Student: The target is COX assembly mitochondrial protein.

Target sequence: MEPPPGTAEEPELRHVEKDVLIPKIMREKARELCSDKVQAFTKCCQESGFLMIVKCQQENAALKECLTTYYNDPAFYEECKIEYLKEREEFRATGIPAKQRQQKLPTSM

Starting nanobody sequence: EVQLVESGGGLVQPGGSLRLSCAASGGTISDSNMGWFRQAPGKEREFVAAILVSYEVTAYADSVKGRFTISADNSKNTAYLQMNSLKPEDTAVYYCAKKDSYGNEDWGQGTLVTVSS

Structure prediction before any mutation:
Amino acid sequence: MEPPPGTAEEPELRHVEKDVLIPKIMREKARELCSDKVQAFTKCCQESGFLMIVKCQQENAALKECLTTYYNDPAFYEECKIEYLKEREEFRATGIPAKQRQQKLPTSM
Amino acid sequence: EVQLVESGGGLVQPGGSLRLSCAASGGTISDSNMGWFRQAPGKEREFVAAILVSYEVTAYADSVKGRFTISADNSKNTAYLQMNSLKPEDTAVYYCAKKDSYGNEDWGQGTLVTVSS
Repeated sequence: MEPPPGTAEEPELRHVEKDVLIPKIMREKARELCSDKVQAFTKCCQESGFLMIVKCQQENAALKECLTTYYNDPAFYEECKIEYLKEREEFRATGIPAKQRQQKLPTSM
Repeated sequence: EVQLVESGGGLVQPGGSLRLSCAASGGTISDSNMGWFRQAPGKEREFVAAILVSYEVTAYADSVKGRFTISADNSKNTAYLQMNSLKPEDTAVYYCAKKDSYGNEDWGQGTLVTVSS
């Protein structure tokens, strides 16, 4: 009697992984990739004072466009998913949570 | 019509903390930038902090970085400014501002923060 071969599924990501954890990595990475626009917006806010909202429209629009481009990019999602999976595998192997200080993580993540 | 109501100001000792609230009505904050500004007596109004709410990107004036934290709660339609390690030079009227995706700007009436012994 031979066990049936030939069905393998890649594990599905949990809803929290797809809807919370990977998007959190995406936001963090997009801020880094758009860091010149974050800095330009910040500098404009600091320099404009009372007129910030009026004067910083271009910087605001450029930042939002940069971030939205990455948020809507399926290839970027896949890169962040791969990074999440690496972090998950490192945690499973070592017990040490990624990018974390003074926190405890559930072992069943 | 959008209205912004600041609250949480008051008298506090140096080193103390306050949390300011900016409750919005007549429009949602989720598609907006929210900001805090302050004006001390005899000075021009200056930028304190901003948040691009849906993107969770924040910006701070150098004088408050590390001490103040801007945040937003979409379910309460409210922006917050947590002010820690307060100093006498933080004394000012604090104003909340909102800019939506259509470019409309709205301002609150201000809440007074006094840091003094």

Tutor: Every structure and outcome here is a computer prediction, and none has been measured.

Student: The first mutant is V57L+A59G+E105F. Binder V57 rests against target R31 and V38, A59 against target F41 and T42, and E105 against target I53. What happens?

Tutor: Computed binding goes down, and the model cannot place the nanobody reliably. A bulkier leucine may crowd the site, or glycine may leave a gap, but the changes cannot be separated.

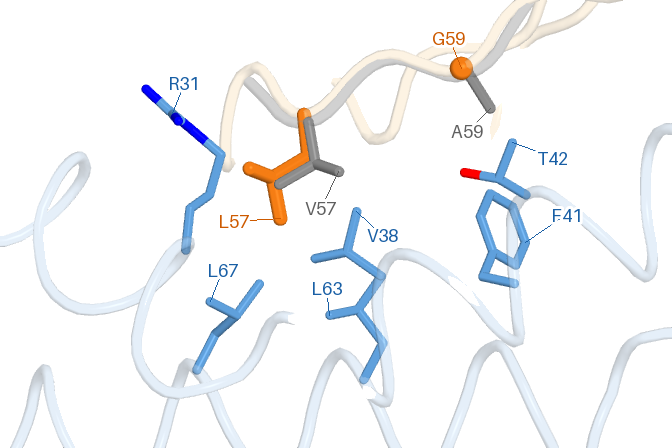
V57L+A59G overlaid on the earlier pose near target R31, V38, F41 and T42, with old side chains gray, new ones orange and target residues blue. The close-ups each come from a single predicted structure, whose polar contacts are dashed; the text counts only contacts that most of the models share.

Student: What about L52S alone? This CDR2 leucine touches target F41, L63 and K64.

Tutor: It is expected to hurt. No dependable pose emerges, probably because serine is too small and polar to cover that largely greasy patch.

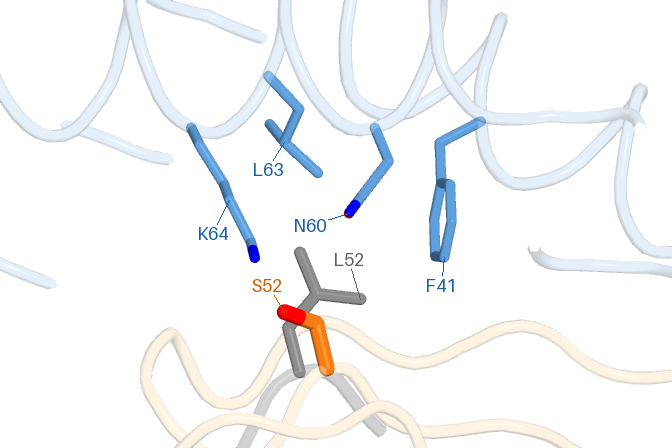
L52S beside target F41, L63 and K64.

Student: L52F+Y55D changes that leucine and a CDR2 tyrosine, which lies against target K64, L67 and Y71 and hydrogen-bonds to target T68. How does it fare?

Tutor: By the model, it is less likely to bind, and its placement is uncertain. Aspartate presumably makes a poor substitute for a ring on a nonpolar surface, though phenylalanine may contribute too.

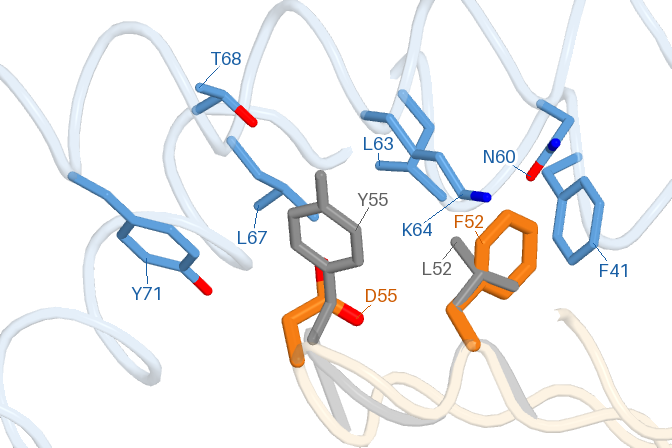
L52F+Y55D overlaid on the earlier pose near target F41, L63, L67 and Y71.

Student: And Y55N by itself, replacing the ring beside target L67 and Y71?

Tutor: The modelled interaction gets weaker, with no convincing arrangement. Asparagine can still form hydrogen bonds, which suggests that the ring's broad surface is what counts.

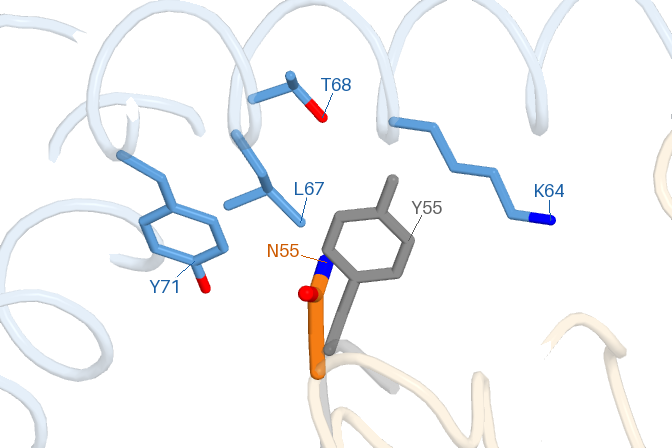
Y55N beside target K64, L67, T68 and Y71.

Student: L52K+Y55N+E56G alters both those packing residues plus binder E56, which forms a salt bridge with target R27. What is predicted?

Tutor: Computed binding falls, and the pose is unresolved. Besides losing the ring, this mutant removes a charge pair and would put lysine near target K64, where like charges may repel.

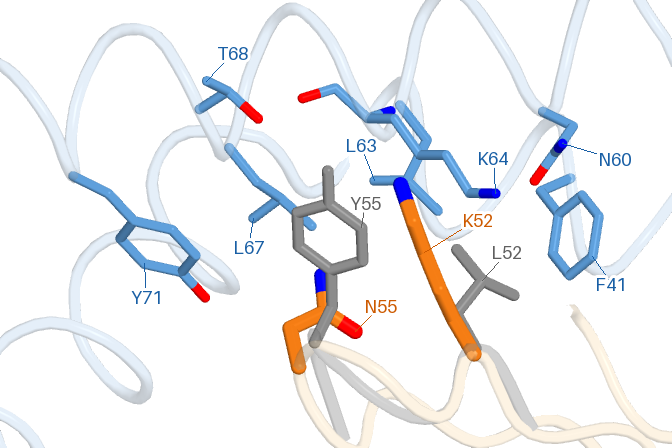
Y55N+L52K among target F41, K64, L67 and Y71.

Student: Next is L52I+E56I+V57I. The old residues meet the target's F41 patch, its R27, and its R31 and V38, respectively.

Tutor: Together they are expected to hurt, and the model finds no trustworthy fit. Hydrophobicity alone seems insufficient; the altered branching or the missing salt bridge could be responsible.

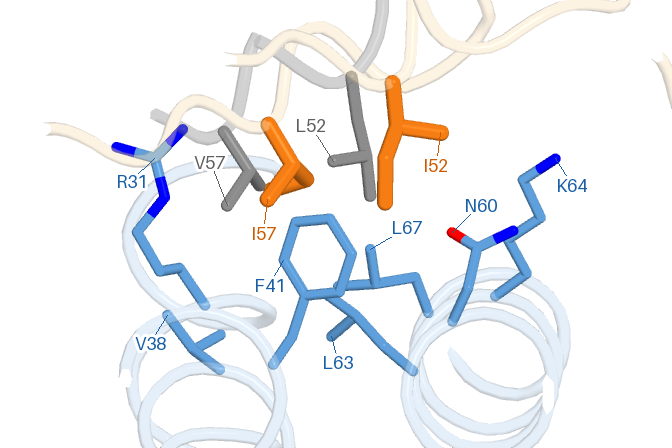
L52I+V57I near target R31, V38, F41 and L63.

Student: How about N33S+L52F+E105L? N33, in CDR1, hydrogen-bonds to target N60 and K64, while the other two touch the target's F41 patch and I53.

Tutor: The modelled interaction weakens. Without a reliable pose the cause is unclear, though this is another unfavorable combination containing L52F.

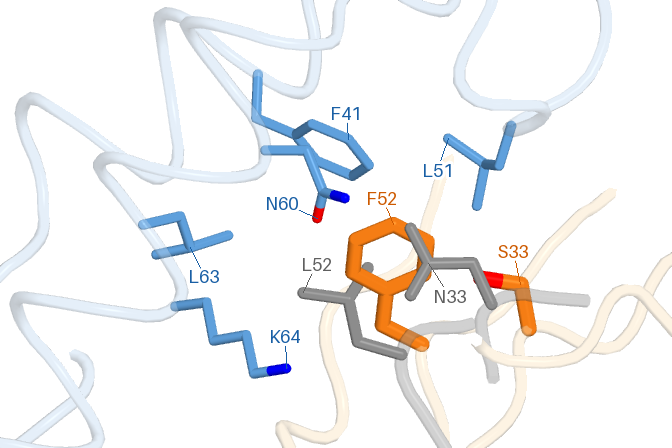
L52F+N33S near target F41, N60, L63 and K64.

Student: L52G+Y55F+A97S changes the same two CDR2 packing residues and binder A97, which only grazes target I53. What follows?

Tutor: Computed binding drops, so the starting design remains the running best. The placement is again doubtful. Given the serine result, I suspect the loss of leucine.

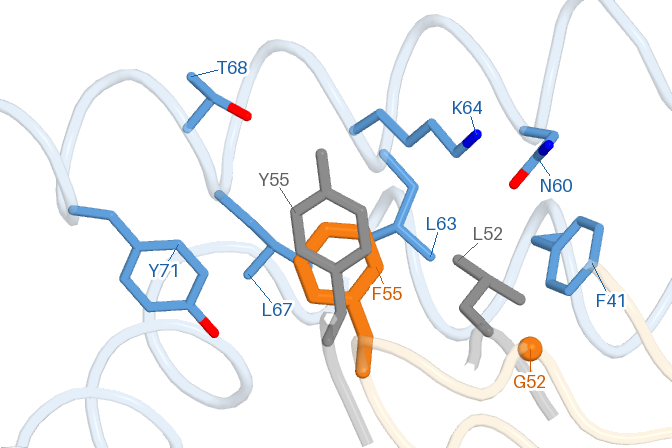
Y55F+L52G near target F41, L63, L67 and Y71.

Student: Now take Y55F+S101D. The tyrosine hydrogen-bonds to target T68, and S101, in CDR3, has no consistent partner.

Tutor: This mutant is far more likely to bind, by the model, and becomes the running best. F55 still lies against target K64, L67 and Y71, and D101 forms a salt bridge with that lysine. The bond to target T68 goes, as does binder K99's contact with target Q57. The new charge pair plausibly helps while the ring preserves the packing, but neither change appears alone.

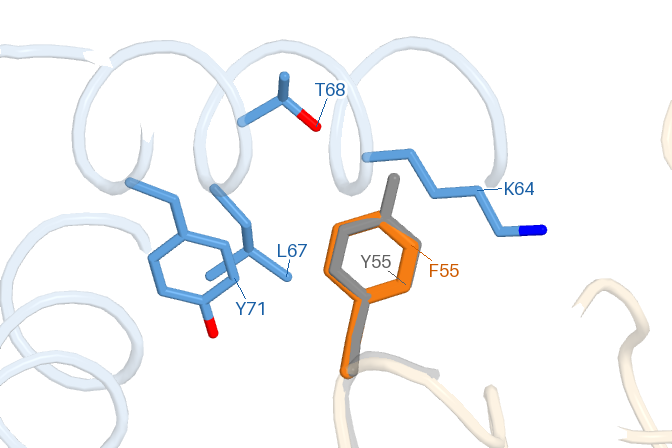
Y55F beside target K64, L67, T68 and Y71.

Student: From there, what does V57I+K99V do? V57 touches target R31 and V38, while K99, in CDR3, leans on target I53 and hydrogen-bonds to its backbone.

Tutor: Computed binding is about level, so neither change is kept. I57 contacts only target R31, and V99 meets target I53 without the hydrogen bond. That bond may be dispensable, unless the two changes offset each other.

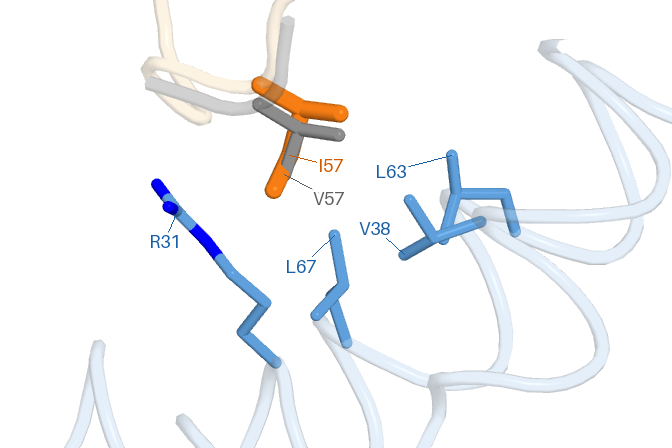
V57I near target R31, V38, L63 and L67.

Student: V57I+K99R+D101L changes the same pair, plus the aspartate paired with target K64. What then?

Tutor: The modelled interaction gets much weaker, with no credible pose. Losing the salt bridge is one possible cause, and fitting a large arginine beside target I53 is another.

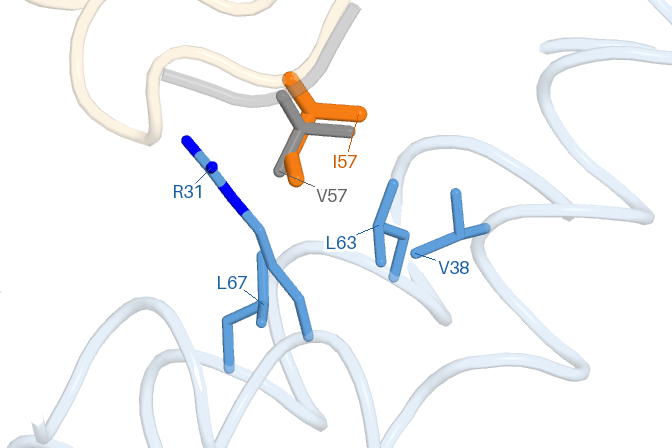
V57I with target R31, V38, L63 and L67.

Student: What about F55W, where the phenylalanine sits against target K64, L67 and Y71?

Tutor: It is expected to help, and joins the running best. Tryptophan touches target R27, L67, T68 and Y71, with a backbone hydrogen bond to target R31. The loop seems to settle more snugly between the two target helices.

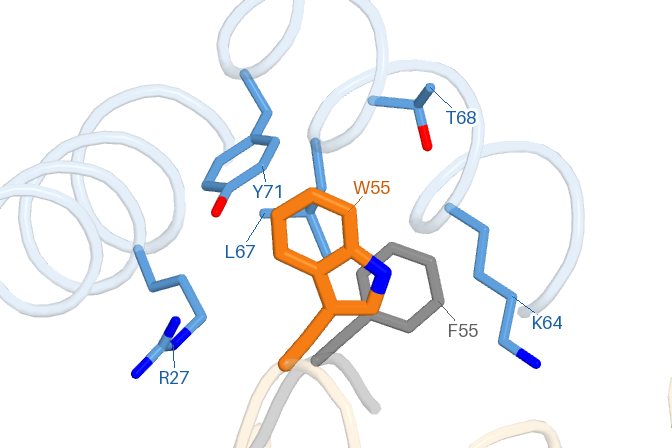
F55W beside target R27, L67, T68 and Y71.

Student: W55N+K99M+E105L replaces that tryptophan and two CDR3 residues resting on target I53. How does it compare?

Tutor: Computed binding goes down sharply, and no clear pose remains. Asparagine at binder position 55 is already unfavorable on its own, so the missing ring is a likely contributor.

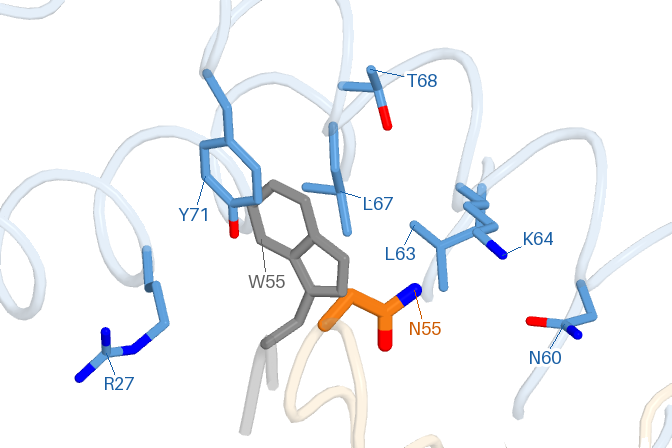
W55N beside target R27, L67, T68 and Y71.

Student: And N33Y+W55F+D100Y? N33 bonds to target N60 and K64, W55 spans the site between target R27 and Y71, and binder D100 has no stable contact.

Tutor: The modelled interaction gets stronger, and all three carry forward. Y33 lies against target F41, N60, L63 and K64 and hydrogen-bonds to the N60 backbone. F55 keeps the tryptophan's contacts, so they do not require the larger ring, and Y100 finds no steady partner.

Elsewhere, binder D31 gains a backbone hydrogen bond to target K64, and V57 reaches target F41 and L63. Binder L52 loses target F41, and binder D62 loses its bond to target Q46. Fuller packing by Y33 may explain the gain, though it is not isolated.

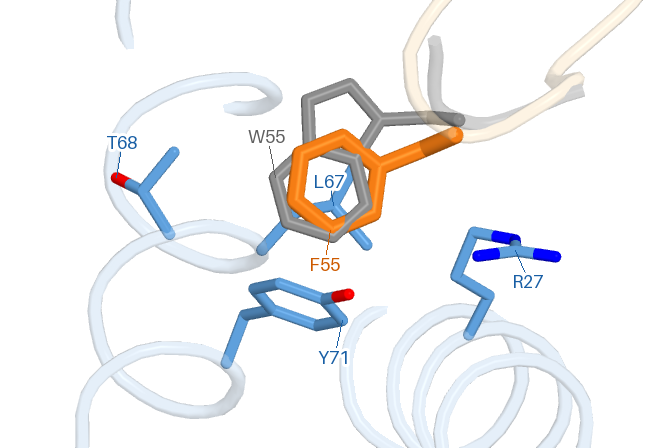
W55F beside target R27, L67, T68 and Y71.

Student: Next is K99S+Y102H+E105W, all in CDR3. K99 now bonds to the backbone of target M52 and K55. It and E105 touch target I53, while Y102 just brushes target Q57.

Tutor: Computed binding goes up, making this the running best. W105 covers target M52 and I53 and hydrogen-bonds to the latter's backbone, while H102 meets target N60 and A61. S99 has no lasting contact, and target K64 loses both its packing with Y33 and its salt bridge with D101. The new ring contacts may outweigh those losses.

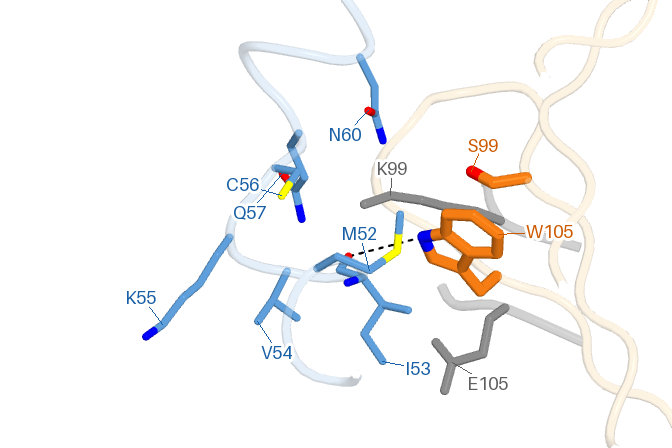
K99S+E105W near target M52, I53, K55 and Q57.

Student: What does Y33V+W105I do? Y33 currently sits on target F41 and N60, and W105 on target M52 and I53.

Tutor: It is less likely to bind, by the model, and is set aside. V33 reaches only target F41, I105 touches target I53 and V54, and both hydrogen bonds to the target backbone disappear. Binder S99 picks up target I53, but binder W107 loses it, and A59 loses target F41. These smaller side chains probably cannot replace rings that both pack and donate hydrogen bonds.

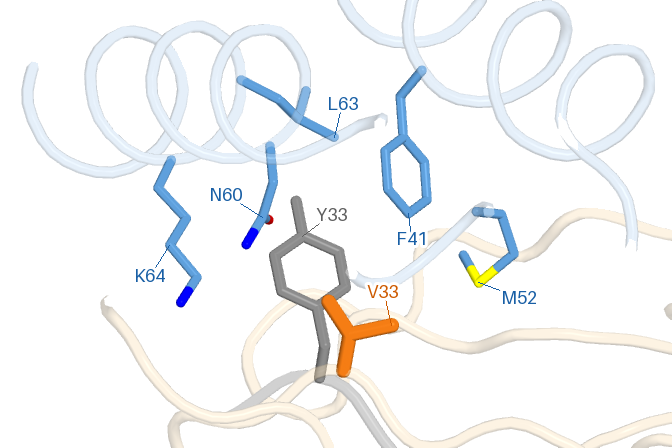
Y33V near target F41, N60, L63 and K64.

Student: And D31L+Y100F? In the running best, both binder residues make backbone hydrogen bonds to target K64.

Tutor: The modelled interaction is essentially unchanged, so the running best stays. Both bonds persist, presumably because they depend little on the side chains, although binder F47 loses contact with target M52.

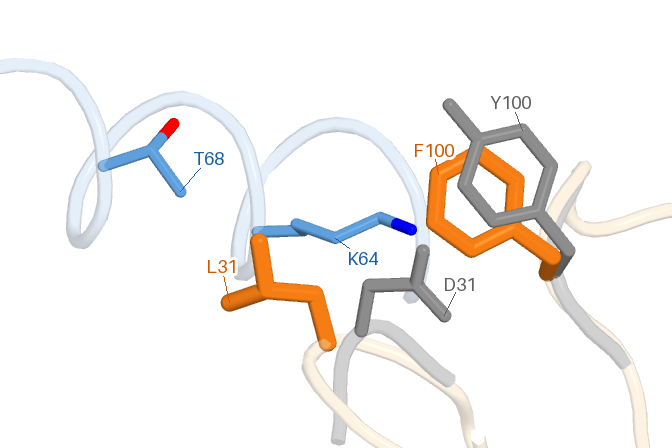
D31L+Y100F near target K64 and T68.

Student: Which design comes out best overall?

Tutor: The one carrying N33Y+Y55F+K99S+D100Y+S101D+Y102H+E105W. By the model, it is far more likely to bind than the start, and its interface is predicted with confidence.

Final sequence: EVQLVESGGGLVQPGGSLRLSCAASGGTISDSYMGWFRQAPGKEREFVAAILVSFEVTAYADSVKGRFTISADNSKNTAYLQMNSLKPEDTAVYYCAKSYDHGNWDWGQGTLVTVSS

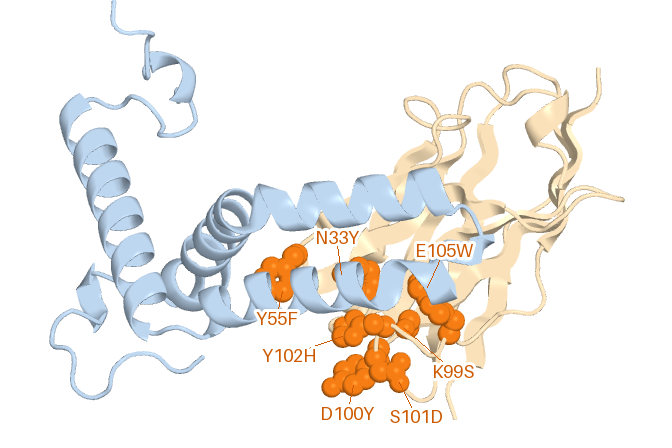
The whole final complex, with the target pale blue, the binder pale orange and side chains that differ from the start as orange spheres.

Student: So what does this target want from a binder?

Tutor: The predictions favor aromatic rings against its helices. At binder position 55, that means phenylalanine or tryptophan on target L67 and Y71. They also favor Y33 on target F41 and N60, W105 on target M52 and I53, and H102 by target N60 and A61, though those come from combined changes.

Binder L52, V57 and A59 supply compact nonpolar packing around target F41 and L63. Framework F37, R45, F47 and W107 cover the target's stretch from C45 to I53, but are never varied. An aspartate at binder 101 may help near target K64, although its salt bridge does not persist, and binder positions 31 and 100 appear tolerant.

The predictions argue against small polar residues at binder 55, replacing L52, shrinking Y33 and W105 together, and adding hydrophobicity without regard to shape.